# Mutating an antibody Fv against a Roseiflexus DNA polymerase beta domain

Target, the DNA polymerase beta domain protein region from Roseiflexus: MKWPDAQTVERALREWAQALAEQHSSVVRVGYIGSYARGDWGVGSDVDVVLIIAQSDLPFEQRAAAWDTTSLPVPVDLLVYTLDEWQNLPRDSRFAQVVEREARWVWER

Starting Fv, heavy chain (HC) and light chain (LC), each numbered sequentially: VH: QVQLQQPGAELVKPGASVKLSCKASGYTSTDALMNWVKQRPGQGLEWIGNILSSGIYTHYNEKFKNKATLTVDTSSSTAYMQLSSLTSDDSAVYYCANSQDNNYYWGQGTLVTVSA VL: DIVMTQAAPSVPVTPGESVSISCRSSKSLLNKYDITLLYWFLQRPGQSPQLLIYRISNRASGVPDRFSGSGSGTAFTLRISRVEAEDVGVYYCLQAMQLPYTFGAGTKLELK

Predicted complex (target, then binder):
């Protein structure tokens, strides 16, 4: 019946990101996009989290599983970019346009 | 834009250590990786490792992990690389370099000469 | 480690001619999100390297349009049309897809 509101999710993300960065020196930046960032979330909504790390030994599709999101109050769709990847995103890509339009950054080093 | 200033030369004795500096200015982001690159005379480029501008994260090429130590002084925006136990094989030009905003900025390089 | 191979250590050219310089990687550099961190640098005599091409085919700011990059997967090419005297130097490819970052051994462009 009740589903966590945007304020609850953002507060949880800020706490999660702070704890994550304390445990992992590679964490550079944390933010979110999607329905919670736009404000059109509803019952059953995931939060779309963007995690930027200095470097990874894993290919992109395997990175999300290495990070523990179980403390967050909603399901998480986690995208993990390296700093070099992030700084070199094609500016005309759909993802880069979504990030520019709606990303909310909750932690940065 | 980004400017990286390195001293031109260092003359050092075998067995000693040297600490090379790279002063950065013009960053467009608070987070940046500073890379260090070795070039022996007449030879190619070798990546040594990199360090975040905050100093909290480093990564070394395995070949250099017992030779180079990377640090940062955030108050002066200066990255450092210390080379230890110098031998003639360490005589080279050492560059700092930074990838940012679809560009790649290089310092002028520091020539390290290891001579008895 | 990913090995980057530039098979030709030097290429002599006459000004006005076109040349291609190849670089091959020991592993595919394909990326699901089409971000392949493959760079080309020119190091002129006595200078530090300068960026020519980023992400395989994009010219860096200020680089003349006679320089172009192409390729995918494991095979990459830098093409220089209408070579000028100022183009002499050593050309390096670099991959920054996987640690450690690795350069090719370089290809020296020399005027005849």

All structures and binding effects here come from prediction, not measurement.

## Round 1

HC L52→F with HC Y57→R leaves the predicted hold on the target far looser than that of the starting design, which remains the running best.

In CDR-H2, HC L52 rests against target A54, while the HC Y57 ring covers target S25, S26, A54 and Q55. The variant cannot be placed reliably, so its contacts are unknown. A bulkier residue at 52 and a flexible, charged one at 57 may suit this uncharged patch poorly.

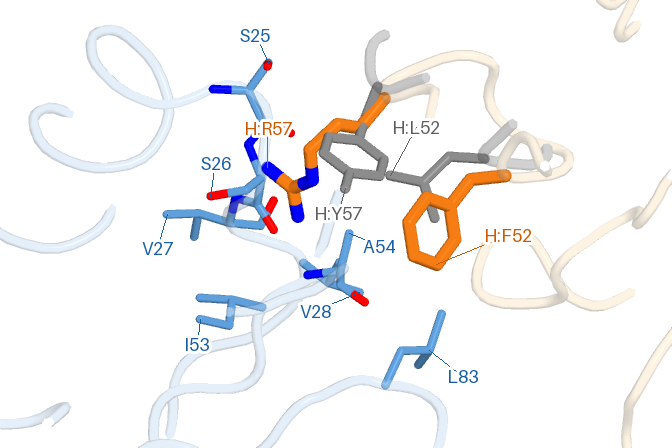
HC Y57→R and HC L52→F, overlaid on the earlier pose near target S25, S26, V28 and A54, with old side chains gray, new ones orange and target residues blue. Only one of the repeated predictions is pictured each time, with dashes for its possible hydrogen bonds; some don't hold up in repeat predictions, and the text doesn't count them.

## Round 2

Quick pass on LC I35→V with LC L99→S: the pair seems to help predicted binding greatly, and becomes the running best.

In CDR-L1, the shorter LC V35 keeps the contact with target L89 and adds E85. In CDR-L3, LC L99 leans on target Q55, whereas serine makes a backbone-to-backbone hydrogen bond with target S56. HC H59 now meets target Q55, and HC D101 and N102 hydrogen-bond to target Q87 and N88, although LC L37 loses N88. Smaller side chains may let the loops settle closer, but the two effects cannot be separated.

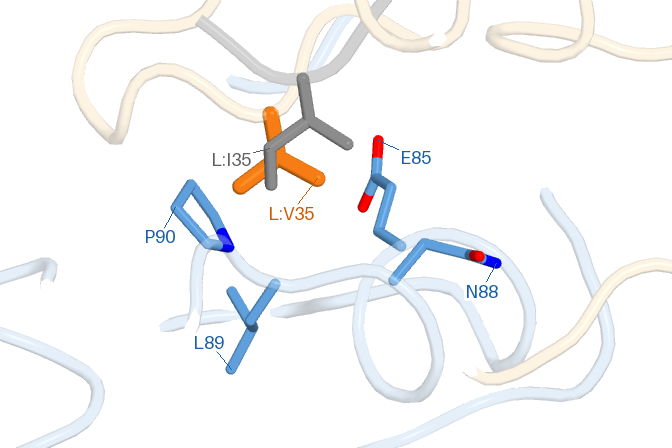
LC I35→V beside target E85, N88, L89 and P90.

## Round 3

Given HC D101→P and LC L37→Y, the variant is expected to fall far short of the running best in binding, and is dropped.

HC D101 in CDR-H3 bonds through its backbone to target Q87, and LC L37 in CDR-L1 sits against the helical target residues D84 and E85. No dependable complex emerges for the variant. Proline restricts the backbone and lacks an amide hydrogen, while tyrosine may crowd the helix.

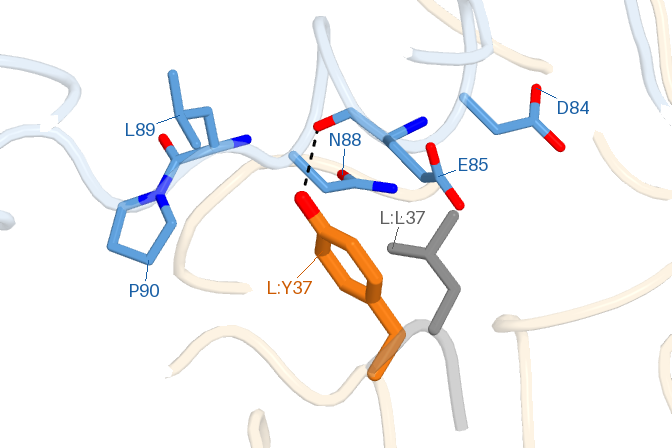
LC L37→Y beside target D84, E85 and N88.

## Round 4

HC A32→N with HC N102→T is evaluated for its predicted effect on binding, and the call is unfavorable. Neither is kept.

HC 32 in CDR-H1 only grazes target L83 as either residue. HC N102 in CDR-H3 nestles against target N88 and hydrogen-bonds to it and to the L89 backbone, whereas threonine merely brushes Q87 and N88. Bonds from HC S99, HC D101 and LC Y101 also disappear, despite new LC contacts with target N88. Asparagine's longer reach and amide group probably help organize this polar network.

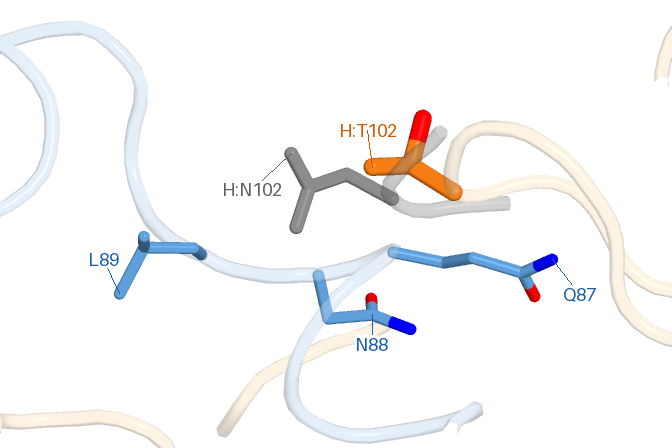
HC N102→T beside target Q87, N88 and L89.

## Round 5

Here LC N31→H and LC S99→M are examined. Predicted binding is sharply diminished, and the running best stands.

LC N31 in CDR-L1 lies at the edge of contact with target F60 and E85, while LC S99 holds the S56 backbone. The variant's placement is too uncertain to read. Methionine returns bulk to a position where the running best has a small residue, which could disrupt that close approach.

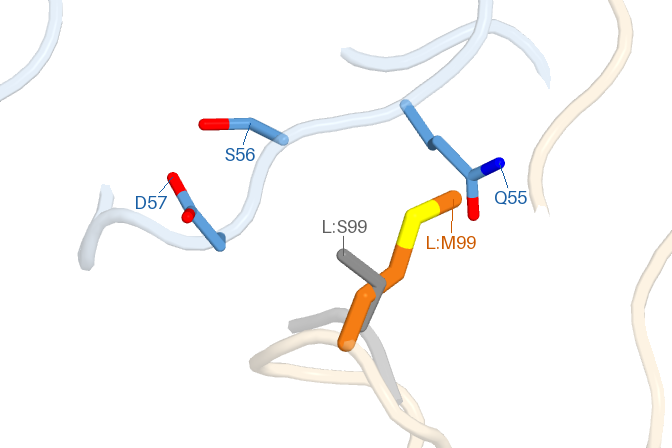
LC S99→M, overlaid on the earlier pose near target Q55, S56 and D57.

## Round 6

HC S99→T with LC K32→P leaves the predicted hold on the target tighter than in the running best. Both are carried forward.

In CDR-H3, threonine retains serine's hydrogen bond to target N88 and adds contact with D84, plausibly through its extra methyl group. LC Y101 loses its bond to D84. LC 32 in CDR-L1 has no consistent target contact before or after, so any contribution from proline may come from stiffening the loop.

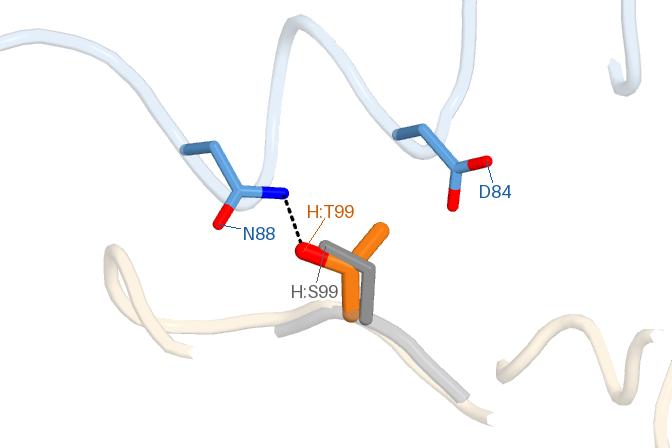
HC S99→T beside target D84 and N88.

## Round 7

Quick pass on HC Y57→W with LC V35→I: the pair seems to hurt predicted binding badly, and is discarded.

Tryptophan covers the same target residues as tyrosine, and isoleucine adds target Y81 and N88 to E85 and L89. Other contacts appear too, including an LC Y39 hydrogen bond to N88. However, HC D31, T99 and Q100 lose target V28, D84 and Q87, respectively. The extra bulk may ease the HC away from the target.

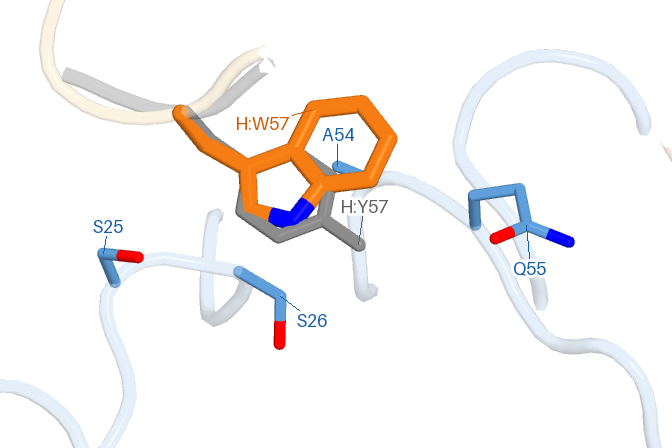
HC Y57→W beside target S25, S26, A54 and Q55.

## Round 8

Given LC D34→G and LC V35→I, the variant is expected to fall short of the running best in binding, so neither is retained.

LC D34 in CDR-L1 rests on target P90, a contact that glycine gives up, possibly also loosening the loop. Isoleucine touches target E85 and L89 just as valine does. HC D31 again loses target V28. Both variants restoring isoleucine fare worse, which hints at a preference for valine without isolating it.

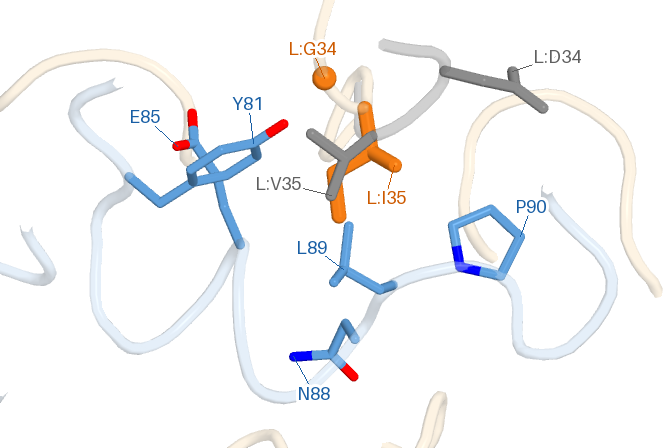
LC V35→I and LC D34→G beside target E85, L89 and P90.

## Round 9

HC T99→S, LC L37→F and LC S99→F are evaluated together for predicted binding, and the call is strongly unfavorable. The running best is unchanged.

The variant yields no trustworthy binding geometry. It removes the threonine methyl near target D84, and introduces rings where LC L37 meets D84 and E85 and where LC S99 meets S56. Serine at HC 99 is compatible with a well-defined complex in earlier designs, so crowding by the rings is the likelier problem.

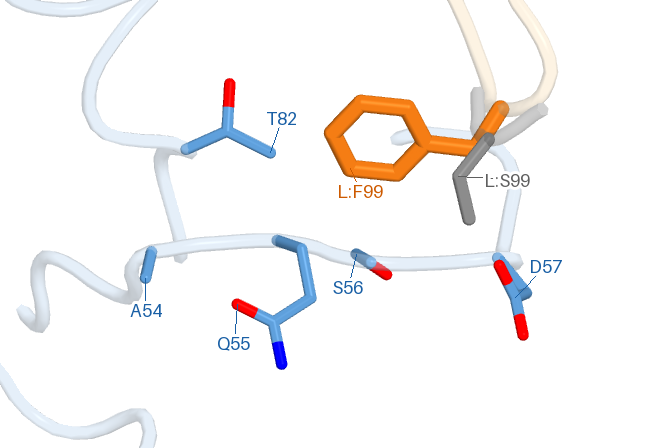
LC S99→F beside target Q55, S56 and D57.

## Round 10

Here HC L33→R and LC Y33→E are examined. Modelled binding is greatly diminished, and the pair is dropped.

In CDR-H1, HC 33 trades a hydrophobic contact with target L83 for a salt bridge to D84. In CDR-L1, LC 33 moves from target F60, L79 and Y81 to Y81 and F95, putting a charge among aromatic rings. The binder shifts, HC T99 loses target D84 and N88, and HC D31 loses V28. The salt bridge apparently cannot pay for this rearrangement.

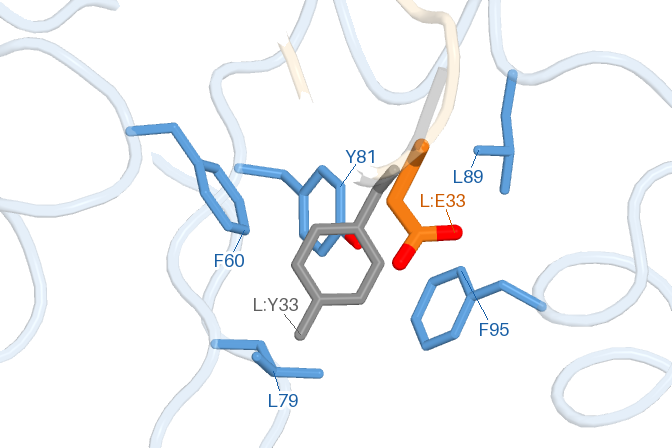
LC Y33→E beside target F60, L79, Y81 and F95.

## Round 11

HC N50→Y with LC N31→Y leaves the predicted hold on the target much looser than in the running best, which stays.

Both asparagines make only glancing contact, HC N50 in CDR-H2 with target Q55 and LC N31 with target F60 and E85. With tyrosines there, the binder finds no convincing position. A light contact does not necessarily mean there is room for a large ring.

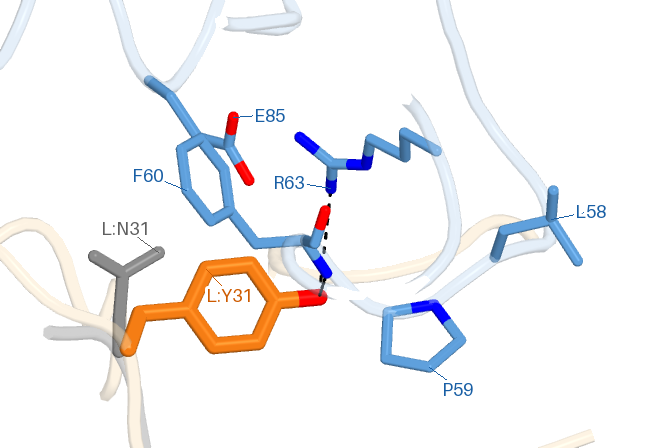
LC N31→Y beside target F60, R63 and E85.

## Round 12

Quick pass on HC I56→S with LC Y33→N: the pair seems roughly binding-neutral in prediction, and is not adopted.

HC I56 in CDR-H2 lies against target R109, while serine only skims S25 and R109. LC N33 gives up tyrosine's contacts with target F60 and L79, but hydrogen-bonds to Y81 and touches F95. That bond may offset the lost packing, suggesting that an uncharged polar residue can serve here.

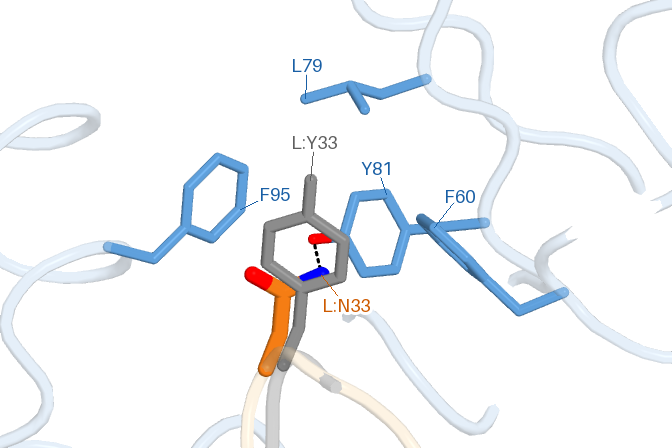
LC Y33→N beside target F60, L79, Y81 and F95.

## Round 13

Given HC L33→I, HC Y57→F and LC S99→N, the variant is expected to bind far more weakly than the running best, and is set aside.

No reliable arrangement is found. Isoleucine changes the branching next to target L83, phenylalanine removes a hydroxyl at the S25, S26, A54 and Q55 patch, and asparagine enlarges the residue beside S56. Each change is modest, and which one matters is unresolved.

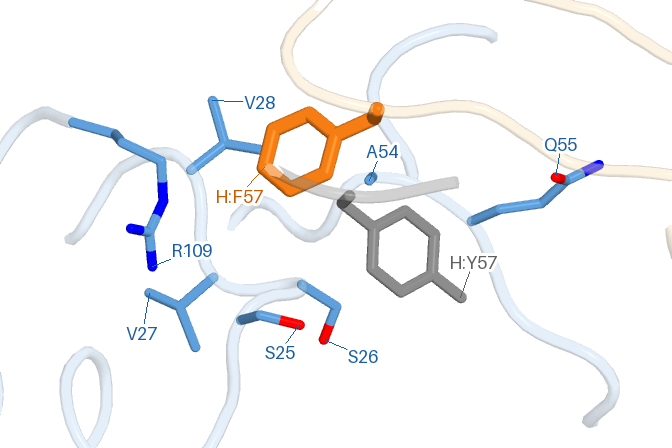
HC Y57→F beside target S25, S26, A54 and Q55.

## Round 14

HC D31→E, HC D101→Y and LC N31→H are evaluated for predicted binding, and the call is favorable. The trio becomes the running best.

HC E31 in CDR-H1 keeps target V28 and its backbone bond to Q87, but lets go of L83. HC Y101 preserves the backbone-to-backbone bond with target Q87. LC H31 settles against target F60 and Y81, where its compact ring may fit better than asparagine. HC S29 gains a hydrogen bond to target Q87, and the HC T99 backbone gains one to N88.

The credit cannot be divided, but histidine's presence here points to LC S99→M as the likelier liability in round 5.

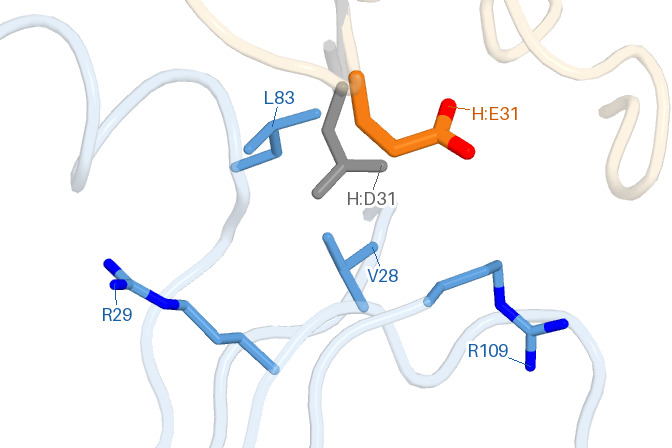
HC D31→E beside target V28, R29 and L83.

## Round 15

Here HC I56→Q and LC S99→Y are examined. Predicted binding is heavily diminished, so both are dropped.

Glutamine stays against target R109 and adds a hydrogen bond to it. LC S99 by now bonds to both target Q55 and the S56 backbone, whereas tyrosine only leans on Q55. HC Y57 and H59 lose Q55 too. New bonds from LC H31 to target E85 and LC Y101 to Q55 do not appear to compensate. The large ring plausibly disturbs the cluster around Q55.

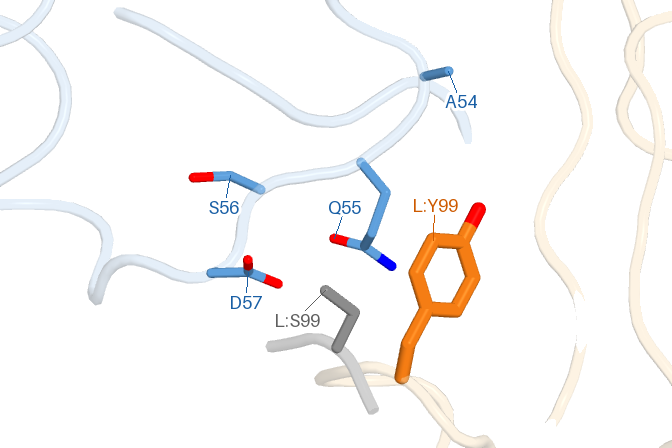
LC S99→Y beside target Q55, S56 and D57.

## Round 16

HC S29→G with HC L33→W leaves the modelled hold on the target far looser, and the running best is retained.

The way this variant sits is uncertain. In CDR-H1, glycine removes the hydroxyl available to bond with target Q87, and tryptophan may be too large for leucine's place against target L83.

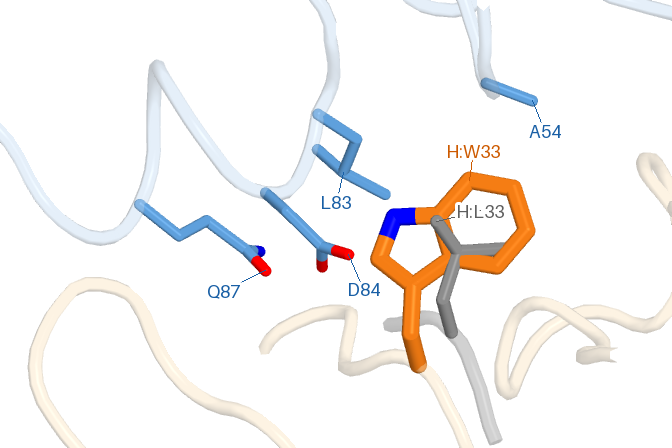
HC L33→W, overlaid on the earlier pose near target L83, D84 and Q87.

## Round 17

Quick pass on HC T30→V with LC Y39→D: the pair seems to hurt predicted binding severely, and is not kept.

HC 30 in CDR-H1 goes from grazing target R109 to grazing Q87. LC Y39 in CDR-L1 brushes target N88, which aspartate does not consistently reach. HC S29 loses its bond to target Q87, and HC T99 loses its backbone bond to N88 while exchanging packing against D84 for a hydrogen bond. The mutated residues' slight contacts do not explain so large a drop, but these positions may support neighboring loops.

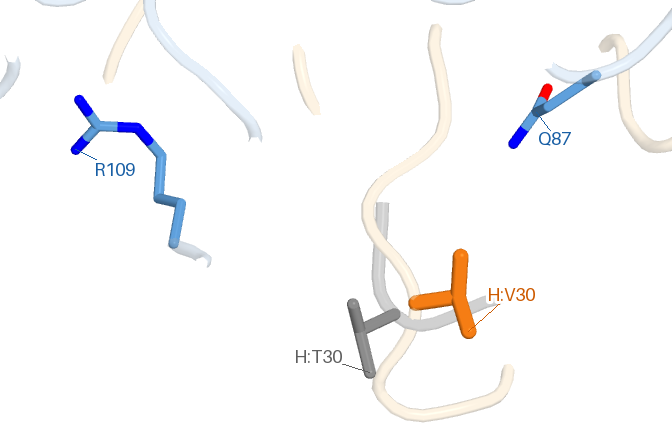
HC T30→V beside target Q87 and R109.

## Round 18

Given HC L52→Y, HC Y57→F and LC Y33→F, the variant is expected to fall well short of the running best in binding, by a large margin, and is discarded.

HC Y52 keeps target V28 but swaps A54 for L83. HC F57 covers the same patch as tyrosine but cannot make its hydrogen bond to target Q55. LC F33 retains target F60 and F95 and loses L79. HC E31 gains a salt bridge to target R29, while HC T99 loses its backbone bond to N88 and HC Q100 leaves Q87. Added bulk and missing hydroxyls could both contribute.

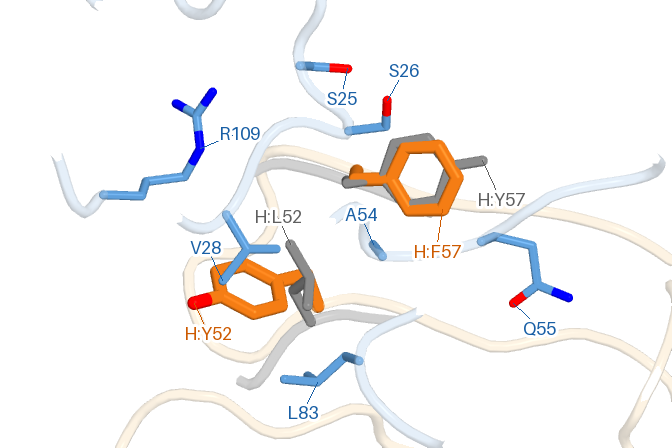
HC Y57→F and HC L52→Y beside target S25, S26, V28, A54, Q55 and L83.

## The resulting design

The overall best is the round 14 design: VH: QVQLQQPGAELVKPGASVKLSCKASGYTSTEALMNWVKQRPGQGLEWIGNILSSGIYTHYNEKFKNKATLTVDTSSSTAYMQLSSLTSDDSAVYYCANTQYNNYYWGQGTLVTVSA VL: DIVMTQAAPSVPVTPGESVSISCRSSKSLLHPYDVTLLYWFLQRPGQSPQLLIYRISNRASGVPDRFSGSGSGTAFTLRISRVEAEDVGVYYCLQAMQSPYTFGAGTKLELK

It carries HC D31→E, S99→T and D101→Y, and LC N31→H, K32→P, I35→V and L99→S. Its interface is confidently modelled, and it is predicted to bind far better than the starting design.

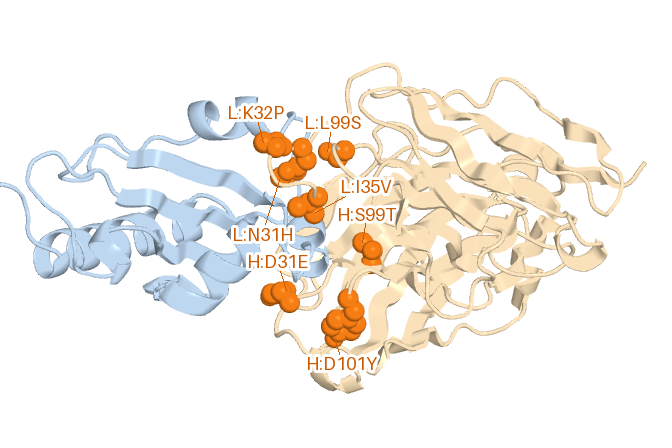
The final complex, with the target pale blue, the binder pale orange and side chains that differ from the start as orange spheres.

## What this target wants

Because every round combines mutations, preferences at single positions are inferences.

The predictions favor a hydrogen-bond network around target Q87 and N88, supplied by HC S29, T99 and N102, the backbones of HC 31 and 101, and LC R55. Small polar side chains suit HC 29, 99 and 102, while HC 101 accepts aspartate or tyrosine.

Around target Q55 and S56, they favor serine at LC 99, with HC Y57 providing both a ring and a hydroxyl. Modest aliphatic residues suit the other close contacts: HC L33 against target L83, HC L52 against V28 and A54, LC V35 against E85 and L89, and LC L37 against D84 and E85. The aromatic patch of target F60, Y81 and F95 is served by LC H31 and Y33, with asparagine a possible alternative at LC 33.

The predictions disfavor larger residues at LC 99, rings at LC 37 or HC 52, replacement of HC L33 or Y57, proline at HC 101 and a negative charge at LC 33 or 39. A new salt bridge or extra contact appears to be a poor trade when it disturbs the existing network.